The target is a lipase domain-containing protein from Rhabditida, possibly a single domain of it.

Target sequence: MIIAVRQYTGTRVDVIAYGMGSPLARKAILGGDCVDTREILGPPLTELIDTYLSVAGANYGMISCFIPIPVGACNRRTGLHCRSTFLQDINGQTRYEGTFVFSIFSDSDEKIGYRGCGTLLSPIRGETGFVKKEFLSHDLTIHKTYEMQRNFIQKQRPF

Starting binder: MVGVYNKKTKTYLVLRAPPKNFEKTSKRFLAGPDESDIRYRRVKGTAEDALEAAEELAEEVAAE

Here is the predicted structure of the unmutated complex.
Amino acid sequence: MIIAVRQYTGTRVDVIAYGMGSPLARKAILGGDCVDTREILGPPLTELIDTYLSVAGANYGMISCFIPIPVGACNRRTGLHCRSTFLQDINGQTRYEGTFVFSIFSDSDEKIGYRGCGTLLSPIRGETGFVKKEFLSHDLTIHKTYEMQRNFIQKQRPF
Amino acid sequence: MVGVYNKKTKTYLVLRAPPKNFEKTSKRFLAGPDESDIRYRRVKGTAEDALEAAEELAEEVAAE
């Protein structure tokens, strides 16, 4: 799981979530019930999050999961098929991920993909803003944008 | 919303609610001191509409 947390103040934090870690971090912030176990996670943690940043995040699905019979990590209940119960749960509300919500993604991410199920897969609906890069692979999107990631966290802008 | 294209870094940016003085601050926020590297367009609509505007700006730059 690739989630980084930076404590900004004594009571608030910043979150950077990479790849498949972004849907998981969003569920943790949203709270409610676990989709598979129905365990109660508690109320939303939104007020604890100053800046939420998704980098190459699978927020609305992964392109490899758009197959006729999705199983495993792509299953329709807890997986990253675009119509999974899990993604429908975390995407049923918008703008709960923090005071500022951003994403960075590439049009060439081979792992997550770009568009699927009638939408852009990575940018988060209702977010403060997002950045699209051209031609970067999944890993390069993460590794070539460190300065932009820092600027989003520290300054709430990409530059 | 605003769609933004930075031709130096080949970067597309979408902002939901840019500040009212966006034009005065955009070069320091988006592209540093070189304002000539930025193109932007305000749009009414979705974030995808703003991204499309940024992509159109990139095509216009490529045609120059």
């Amino acid at each position: 799981m690739i989630i980084a947390v930076r404590q900004y103040t004594g009571t608030r934090v910043d979150v950077i979530a990479y790849g498949m870690g972004s849907p998981l971090a969003r569920k943790a912030i949203l709270g409610g019930d676990c989709v598979d176990t129905r365990e109660i996670l508690g109320p939303p943690l939104t007020e604890l999050i100053d800046t939420y940043l998704s980098v190459a995040g699978a927020n609305y699905g992964m392109i490899s999961c758009f197959i006729p019979i999705p199983v495993g990590a792509c299953n329709r209940r807890t997986g990253l098929h675009c119509r999974s119960t899990f993604l429908q749960d975390i995407n049923g509300q918008t703008r709960y991920e923090g005071t500022f919500v951003f994403s960075i993604f590439s049009d060439s991410d081979e792992k997550i993909g770009y568009r699927g199920c009638g939408t852009l897969l990575s940018p988060i609906r209702g977010e403060t803003g997002f950045v699209k890069k051209e031609f970067l692979s999944h890993d390069l999107t993460i590794h070539k944008t460190y300065e932009m990631q820092r600027n989003f966290i520290q300054k709430q802008r990409p530059f | 919303m605003v769609g933004v294209y930075n031709k130096k870094t080949k970067t597309y940016l979408v902002l939901r609610a840019p500040p009212k003085n966006f034009e005065k601050t955009s070069k320091r926020f988006l592209a540093g001191p070189d304002e000539s590297d930025i193109r932007y367009r305000r749009v009414k609509g979705t974030a995808e509409d703003a991204l499309e505007a940024a992509e159109e700006l990139a095509e216009e730059v490529a045609a120059e």

Nothing here rests on measurement; every structure and every effect on binding is a prediction.

The first variant is R16F, and its predicted affinity stands far below that of the starting design, our initial baseline. R16 sits in a binder loop just past the second strand, resting against G126 and T128 of the target and making a backbone hydrogen bond with T128. With phenylalanine there, the model cannot place the binder reliably, so we have no new contacts to read. A rigid, greasy ring may be a poor substitute for a flexible, charged side chain beside this polar target loop. R16 stays.

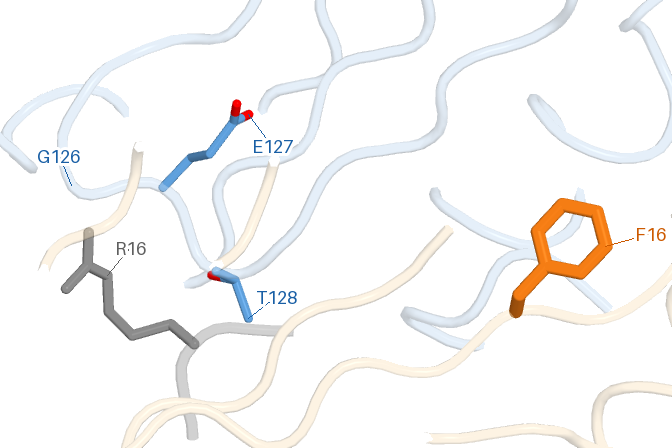
R16F laid onto the earlier design's pose near target G126, E127 and T128, with the old side chain gray, the new one orange and the target's residues blue. Here and below, any dashes link polar atoms that lie close in one sampled model; a bond that most other predictions lack is treated as absent in the text.

The A31G variant is predicted to bind the target far better. Position 31 lies in the loop after the binder's second helix, and alanine and glycine alike only graze the target's last residue, F159, so the contacts don't explain the gain. Glycine can adopt backbone angles that are costly for alanine, which might help the loop settle. A31G becomes the baseline.

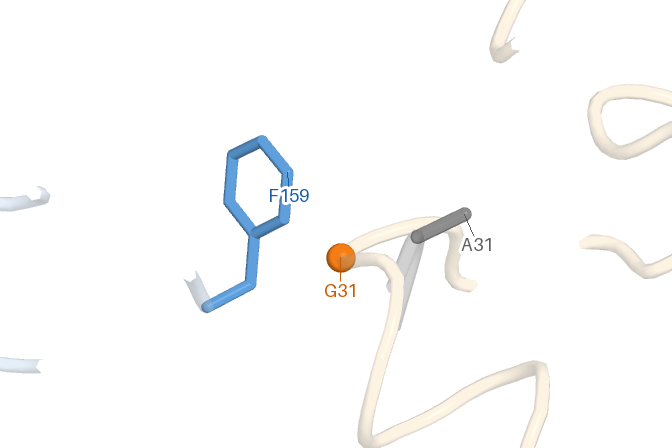
A31G beside target F159.

From what the model says, L13W/E48D likely diminishes binding severely. L13, on the binder's second strand, lies against target P158, while E48, on its third helix, forms a salt bridge with target R115 and leans on L120. The variant yields no trustworthy complex. Tryptophan adds a good deal of bulk, and aspartate keeps the charge but shortens its reach; this pair alone cannot tell us which matters. Neither is kept.

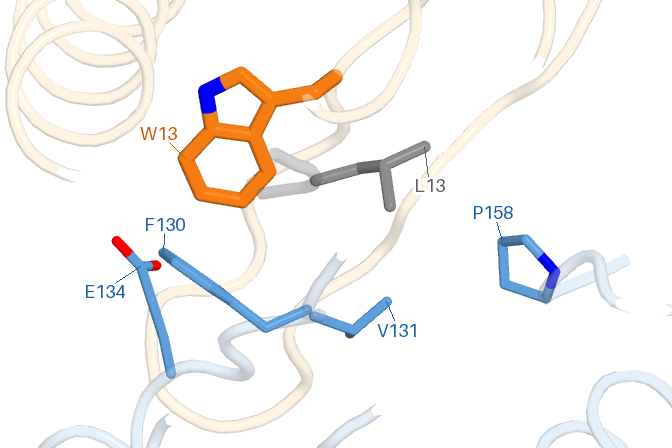
L13W laid onto the earlier design's pose, with target F130, V131, E134 and P158.

Predicted affinity after E48G falls below that of the baseline. Removing this binder side chain gives up both the salt bridge to target R115 and the contact with L120, and glycine makes no lasting contact of its own. Elsewhere, binder R28 now comes close to target R157, an unfavorable pairing of positive charges. Glycine also tends to destabilize a helix, so several things could contribute. We keep E48.

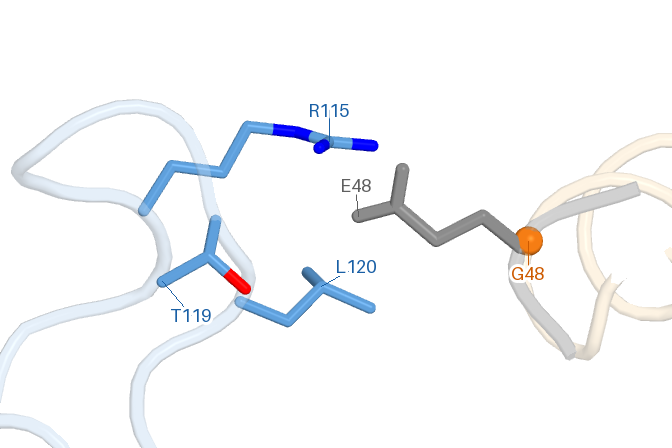
E48G with target R115, T119 and L120.

The R28P variant is expected to bind about as well as the baseline. R28, in the binder's second helix, only brushes target R157 and F159, and proline loses even that. The arginine seems to add little to the interface, and this spot apparently tolerates a residue that often disturbs helices. With nothing gained, the change is left behind.

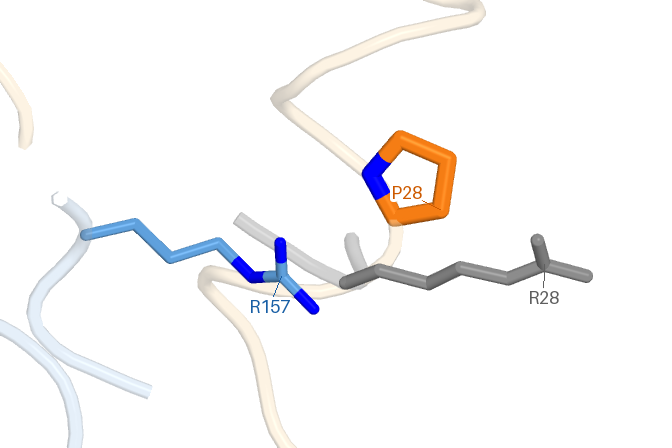
R28P near target R157.

According to the model, V14R likely weakens binding drastically. V14 belongs to the binder's second strand, which pairs with a target strand: its backbone hydrogen-bonds to that of target F130, and its side chain lies against the same residue. With arginine, the binder has no dependable placement. Valine is compact, hydrophobic and at home in a β-strand, and I suspect a long, charged side chain is hard to accommodate beside that aromatic ring. V14 stays.

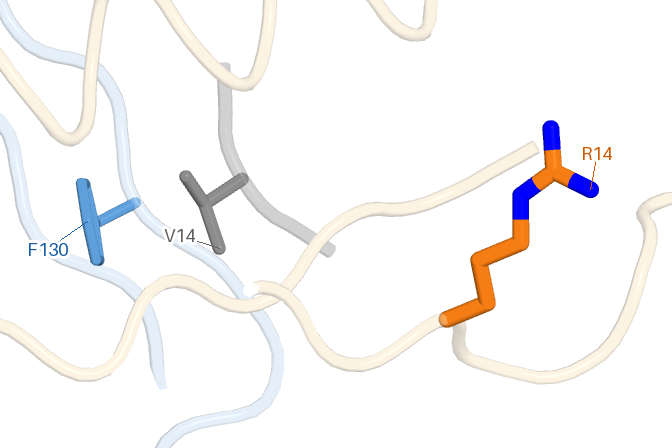
V14R laid onto the earlier design's pose beside target F130.

With E48M, computed affinity is lower than the baseline's. Methionine on the binder's third helix keeps the contact with target L120 but cannot form the salt bridge with R115. It also suits a helix well, which suggests that helix propensity and a nonpolar contact with L120 are not enough to match glutamate here. The baseline is unchanged.

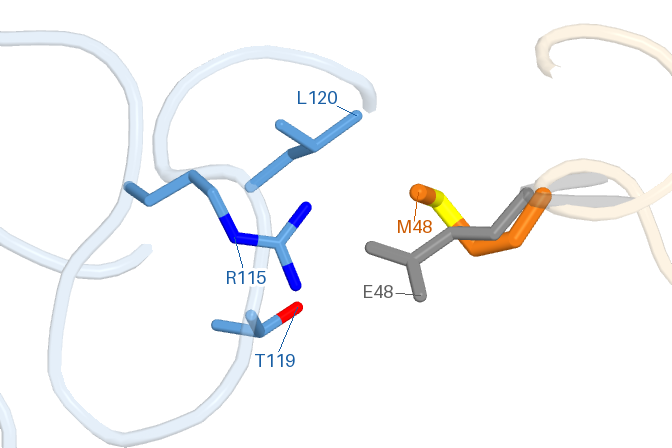
E48M with target R115, T119 and L120.

The L13W/L15P variant is predicted to bind far worse. Both changes fall in the binder's second strand, where L13 meets target P158 and L15 makes only glancing contact with target T128 and G129. The model finds no convincing arrangement for the complex. Proline lacks an amide hydrogen and fits poorly into a regular strand, but it arrives together with the tryptophan, so we cannot assign it a share of the loss. Both are dropped.

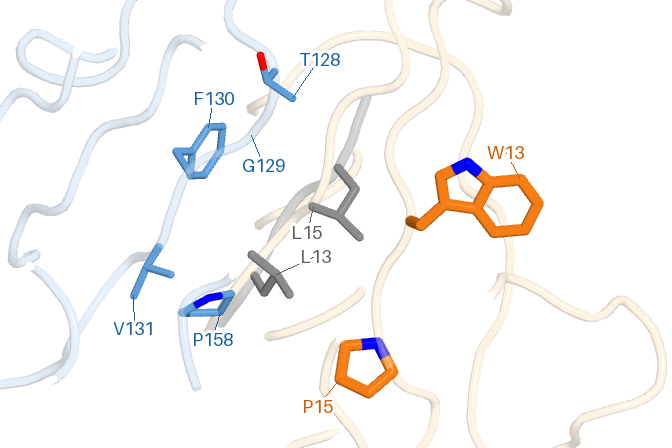
L13W/L15P laid onto the earlier design's pose, with target T128, G129, F130, V131 and P158.

The model suggests that T11W greatly diminishes binding. T11, near the start of the binder's second strand, both hydrogen-bonds to target K133 and sits against it. The tryptophan variant cannot be positioned with any confidence. Threonine offers a hydroxyl on a small, strand-friendly side chain, and a plausible reading is that the indole is too large for the site and cannot reproduce that polar contact. T11 is retained.

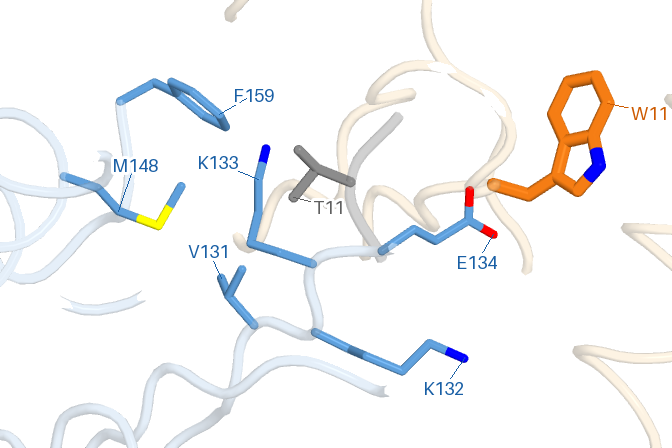
T11W laid onto the earlier design's pose, with target V131, K132, K133, E134, M148 and F159.

Predicted affinity after L13W alone stands far below that of the baseline. Where the binder's leucine fits against target P158, tryptophan again leaves the model without a credible complex, probably because the larger side chain crowds the paired strands. This change is therefore sufficient for a loss like those of the two double variants that contained it, and they tell us little about E48D or L15P. We keep L13.

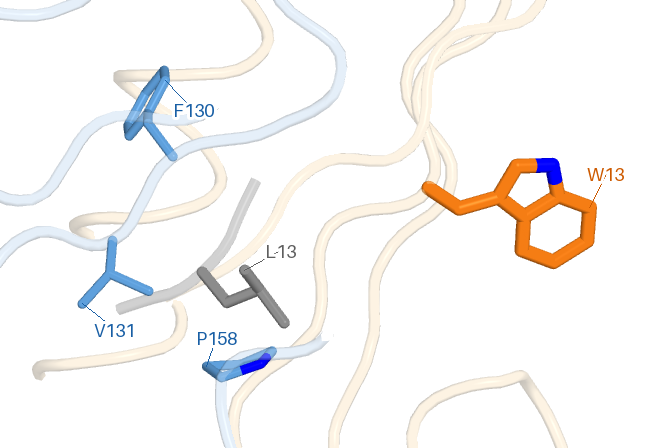
L13W laid onto the earlier design's pose, with target F130, V131 and P158.

The A17V/P33V variant binds the target better in the prediction. Both positions are in binder loops, and neither had a persistent target contact. V17 still has none, but V33 now rests against target F159, while binder F29 loses its contact with target R157. Valine against an aromatic ring is a sensible hydrophobic pairing and makes P33V the tempting explanation, though neither change is tested alone and V17 could act through the fold. Both enter the baseline.

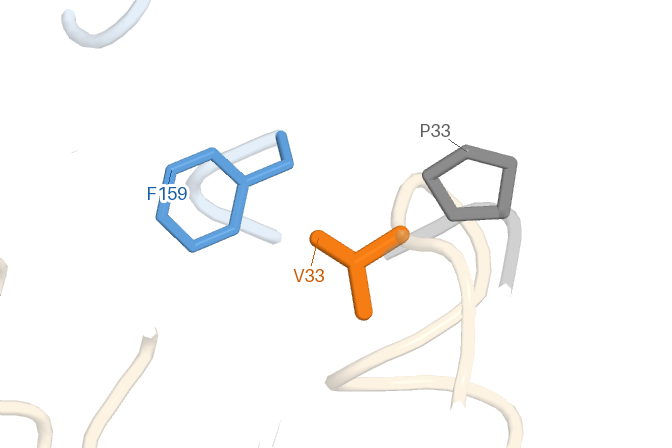
P33V beside target F159, with the old binder laid onto the new pose.

From what the model says, T25N likely enhances binding. This binder loop position makes no steady contact with the target as either threonine or asparagine. The differences appear elsewhere: binder T11 gains a contact with target V131, and binder T9 loses one with target F159. Asparagine may favor a loop shape that seats the binder a little differently, but the contacts offer no direct explanation. T25N is carried forward.

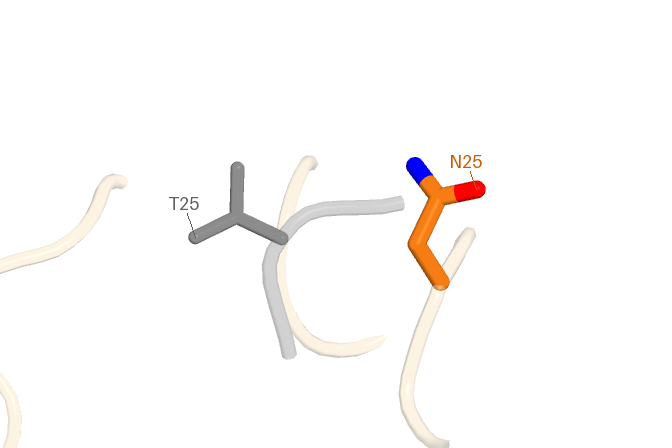
T25N, with the old binder laid onto the new pose and no target residue close enough to be drawn.

Computed affinity after E48Y sits below that of the baseline. Here the binder's glutamate has its salt bridge with target R115, touches L120 and hydrogen-bonds to the L120 backbone. Tyrosine preserves both interactions with L120 and adds hydrogen bonds to target T119 and R125, and binder G31 gains a backbone hydrogen bond to target R157. The salt bridge goes, however. The new bonds may not repay that loss or the cost of fitting in a ring, a reminder that a richer set of contacts need not mean a better design. E48 stays.

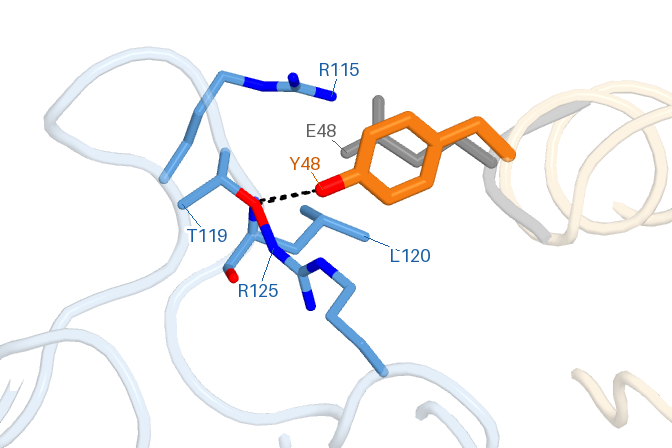
E48Y with target R115, T119, L120 and R125.

The A47H variant is predicted to bind better. A47, on the binder's third helix, scarcely reaches target F130. Histidine extends far enough to lie against both F130 and target R125, and it hydrogen-bonds to R125 as well. The imidazole seems well suited to this mixed site, offering a flat face for packing and, when neutral, a nitrogen that can accept a hydrogen bond from arginine. A47H joins the baseline.

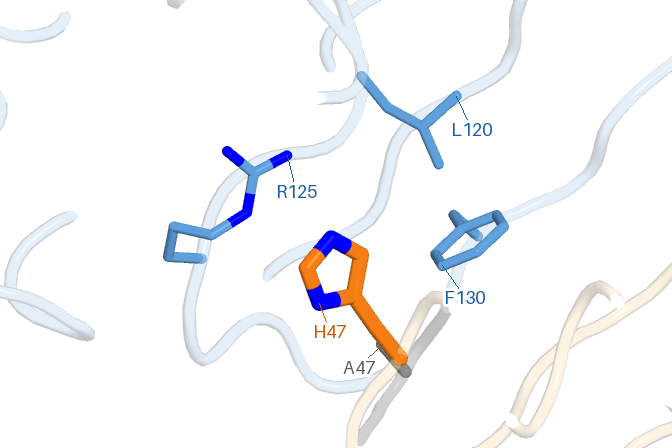
A47H with target L120, R125 and F130.

By the model's account, L30Y likely diminishes binding. L30, in the binder's second helix, nestles against target F159, whereas tyrosine makes only marginal contact with it. Binder R16 also loses its hydrogen bond to the backbone of target E127. One might hope for stacking between the two rings, but the branched leucine appears to fit better, and the larger residue may shift the binder enough to be felt elsewhere. L30 is kept.

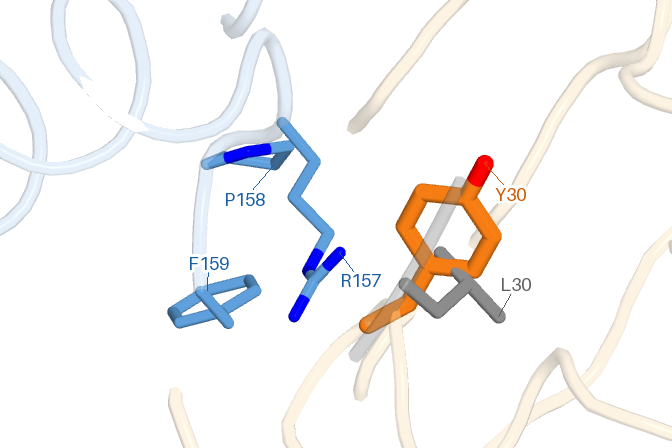
L30Y with target R157, P158 and F159.

Predicted affinity after Y12F is about level with that of the baseline. Y12, on the binder's second strand, shares a backbone hydrogen bond with target K132, lies against K132 and E134, and hydrogen-bonds to E134. Phenylalanine keeps everything except that bond to E134. The hydroxyl thus looks dispensable, perhaps because water can satisfy the glutamate just as well. The baseline keeps its tyrosine.

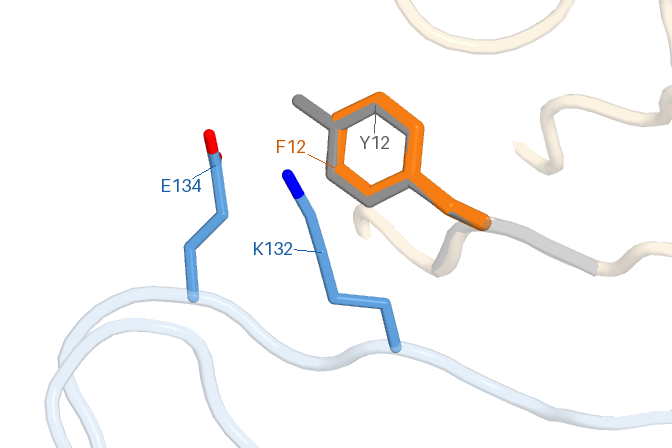
Y12F with target K132 and E134.

The E48R variant is expected to bind about as well as the baseline. Reversing this charge on the binder removes the salt bridge with target R115 and the hydrogen bond to the L120 backbone, and the arginine only skims target G118 and L120. The contacts don't explain why this is tolerated when glycine, methionine and tyrosine are not. The baseline now includes H47, which may make position 48 less important, or a long, charged side chain of either sign may suit this helix surface. Either way, the salt bridge does not look essential in this design. E48R is not adopted.

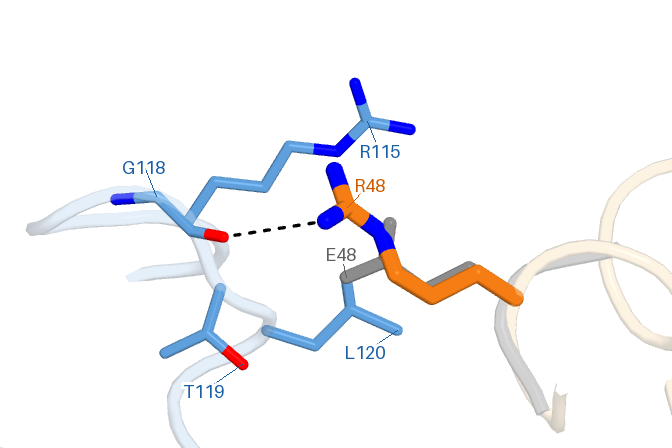
E48R with target R115, G118, T119 and L120.

The best design overall is therefore A17V/T25N/A31G/P33V/A47H. It is predicted to bind far better than the starting design, and its interface is modelled with confidence.

Final binder: MVGVYNKKTKTYLVLRVPPKNFEKNSKRFLGGVDESDIRYRRVKGTHEDALEAAEELAEEVAAE

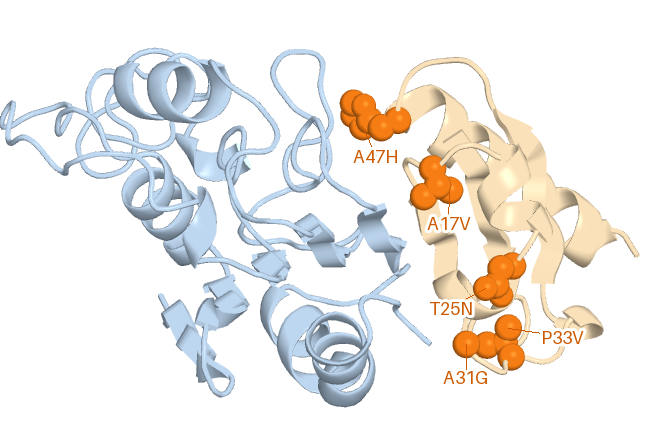
The whole final complex, with the target pale blue, the binder pale orange and the side chains that differ from the start shown as orange spheres.

What the predictions favor against this target is, first, an undisturbed strand pairing, with binder Y12, V14 and R16 making backbone hydrogen bonds to target K132, F130 and T128. Along that stretch they favor a small polar residue at 11 beside target K133, tyrosine or phenylalanine at 12, modest aliphatic residues at 13 and 14 against target P158 and F130, and arginine at 16 by the target's G126–T128 loop. Avoid tryptophan at 11 or 13, arginine at 14 and phenylalanine at 16, each of which brings a large predicted loss.

Around target F159, the best design uses aliphatic side chains, leucine at binder position 30 and valine at 33, and tyrosine at 30 is disfavored. On the binder's third helix, the predictions favor histidine at 47 against target R125 and F130. At 48, glutamate facing target R115 and L120 is unbeaten, though arginine matches it in the final design; glycine, methionine and tyrosine are best avoided. Binder L51 against target F130 and K132, and E55 in a salt bridge with K132, also contribute to the interface but remain untested. Finally, the predictions favor glycine at 31 and asparagine at 25 in the binder's loops, where they hardly meet the target, if at all, and presumably help by shaping the binder.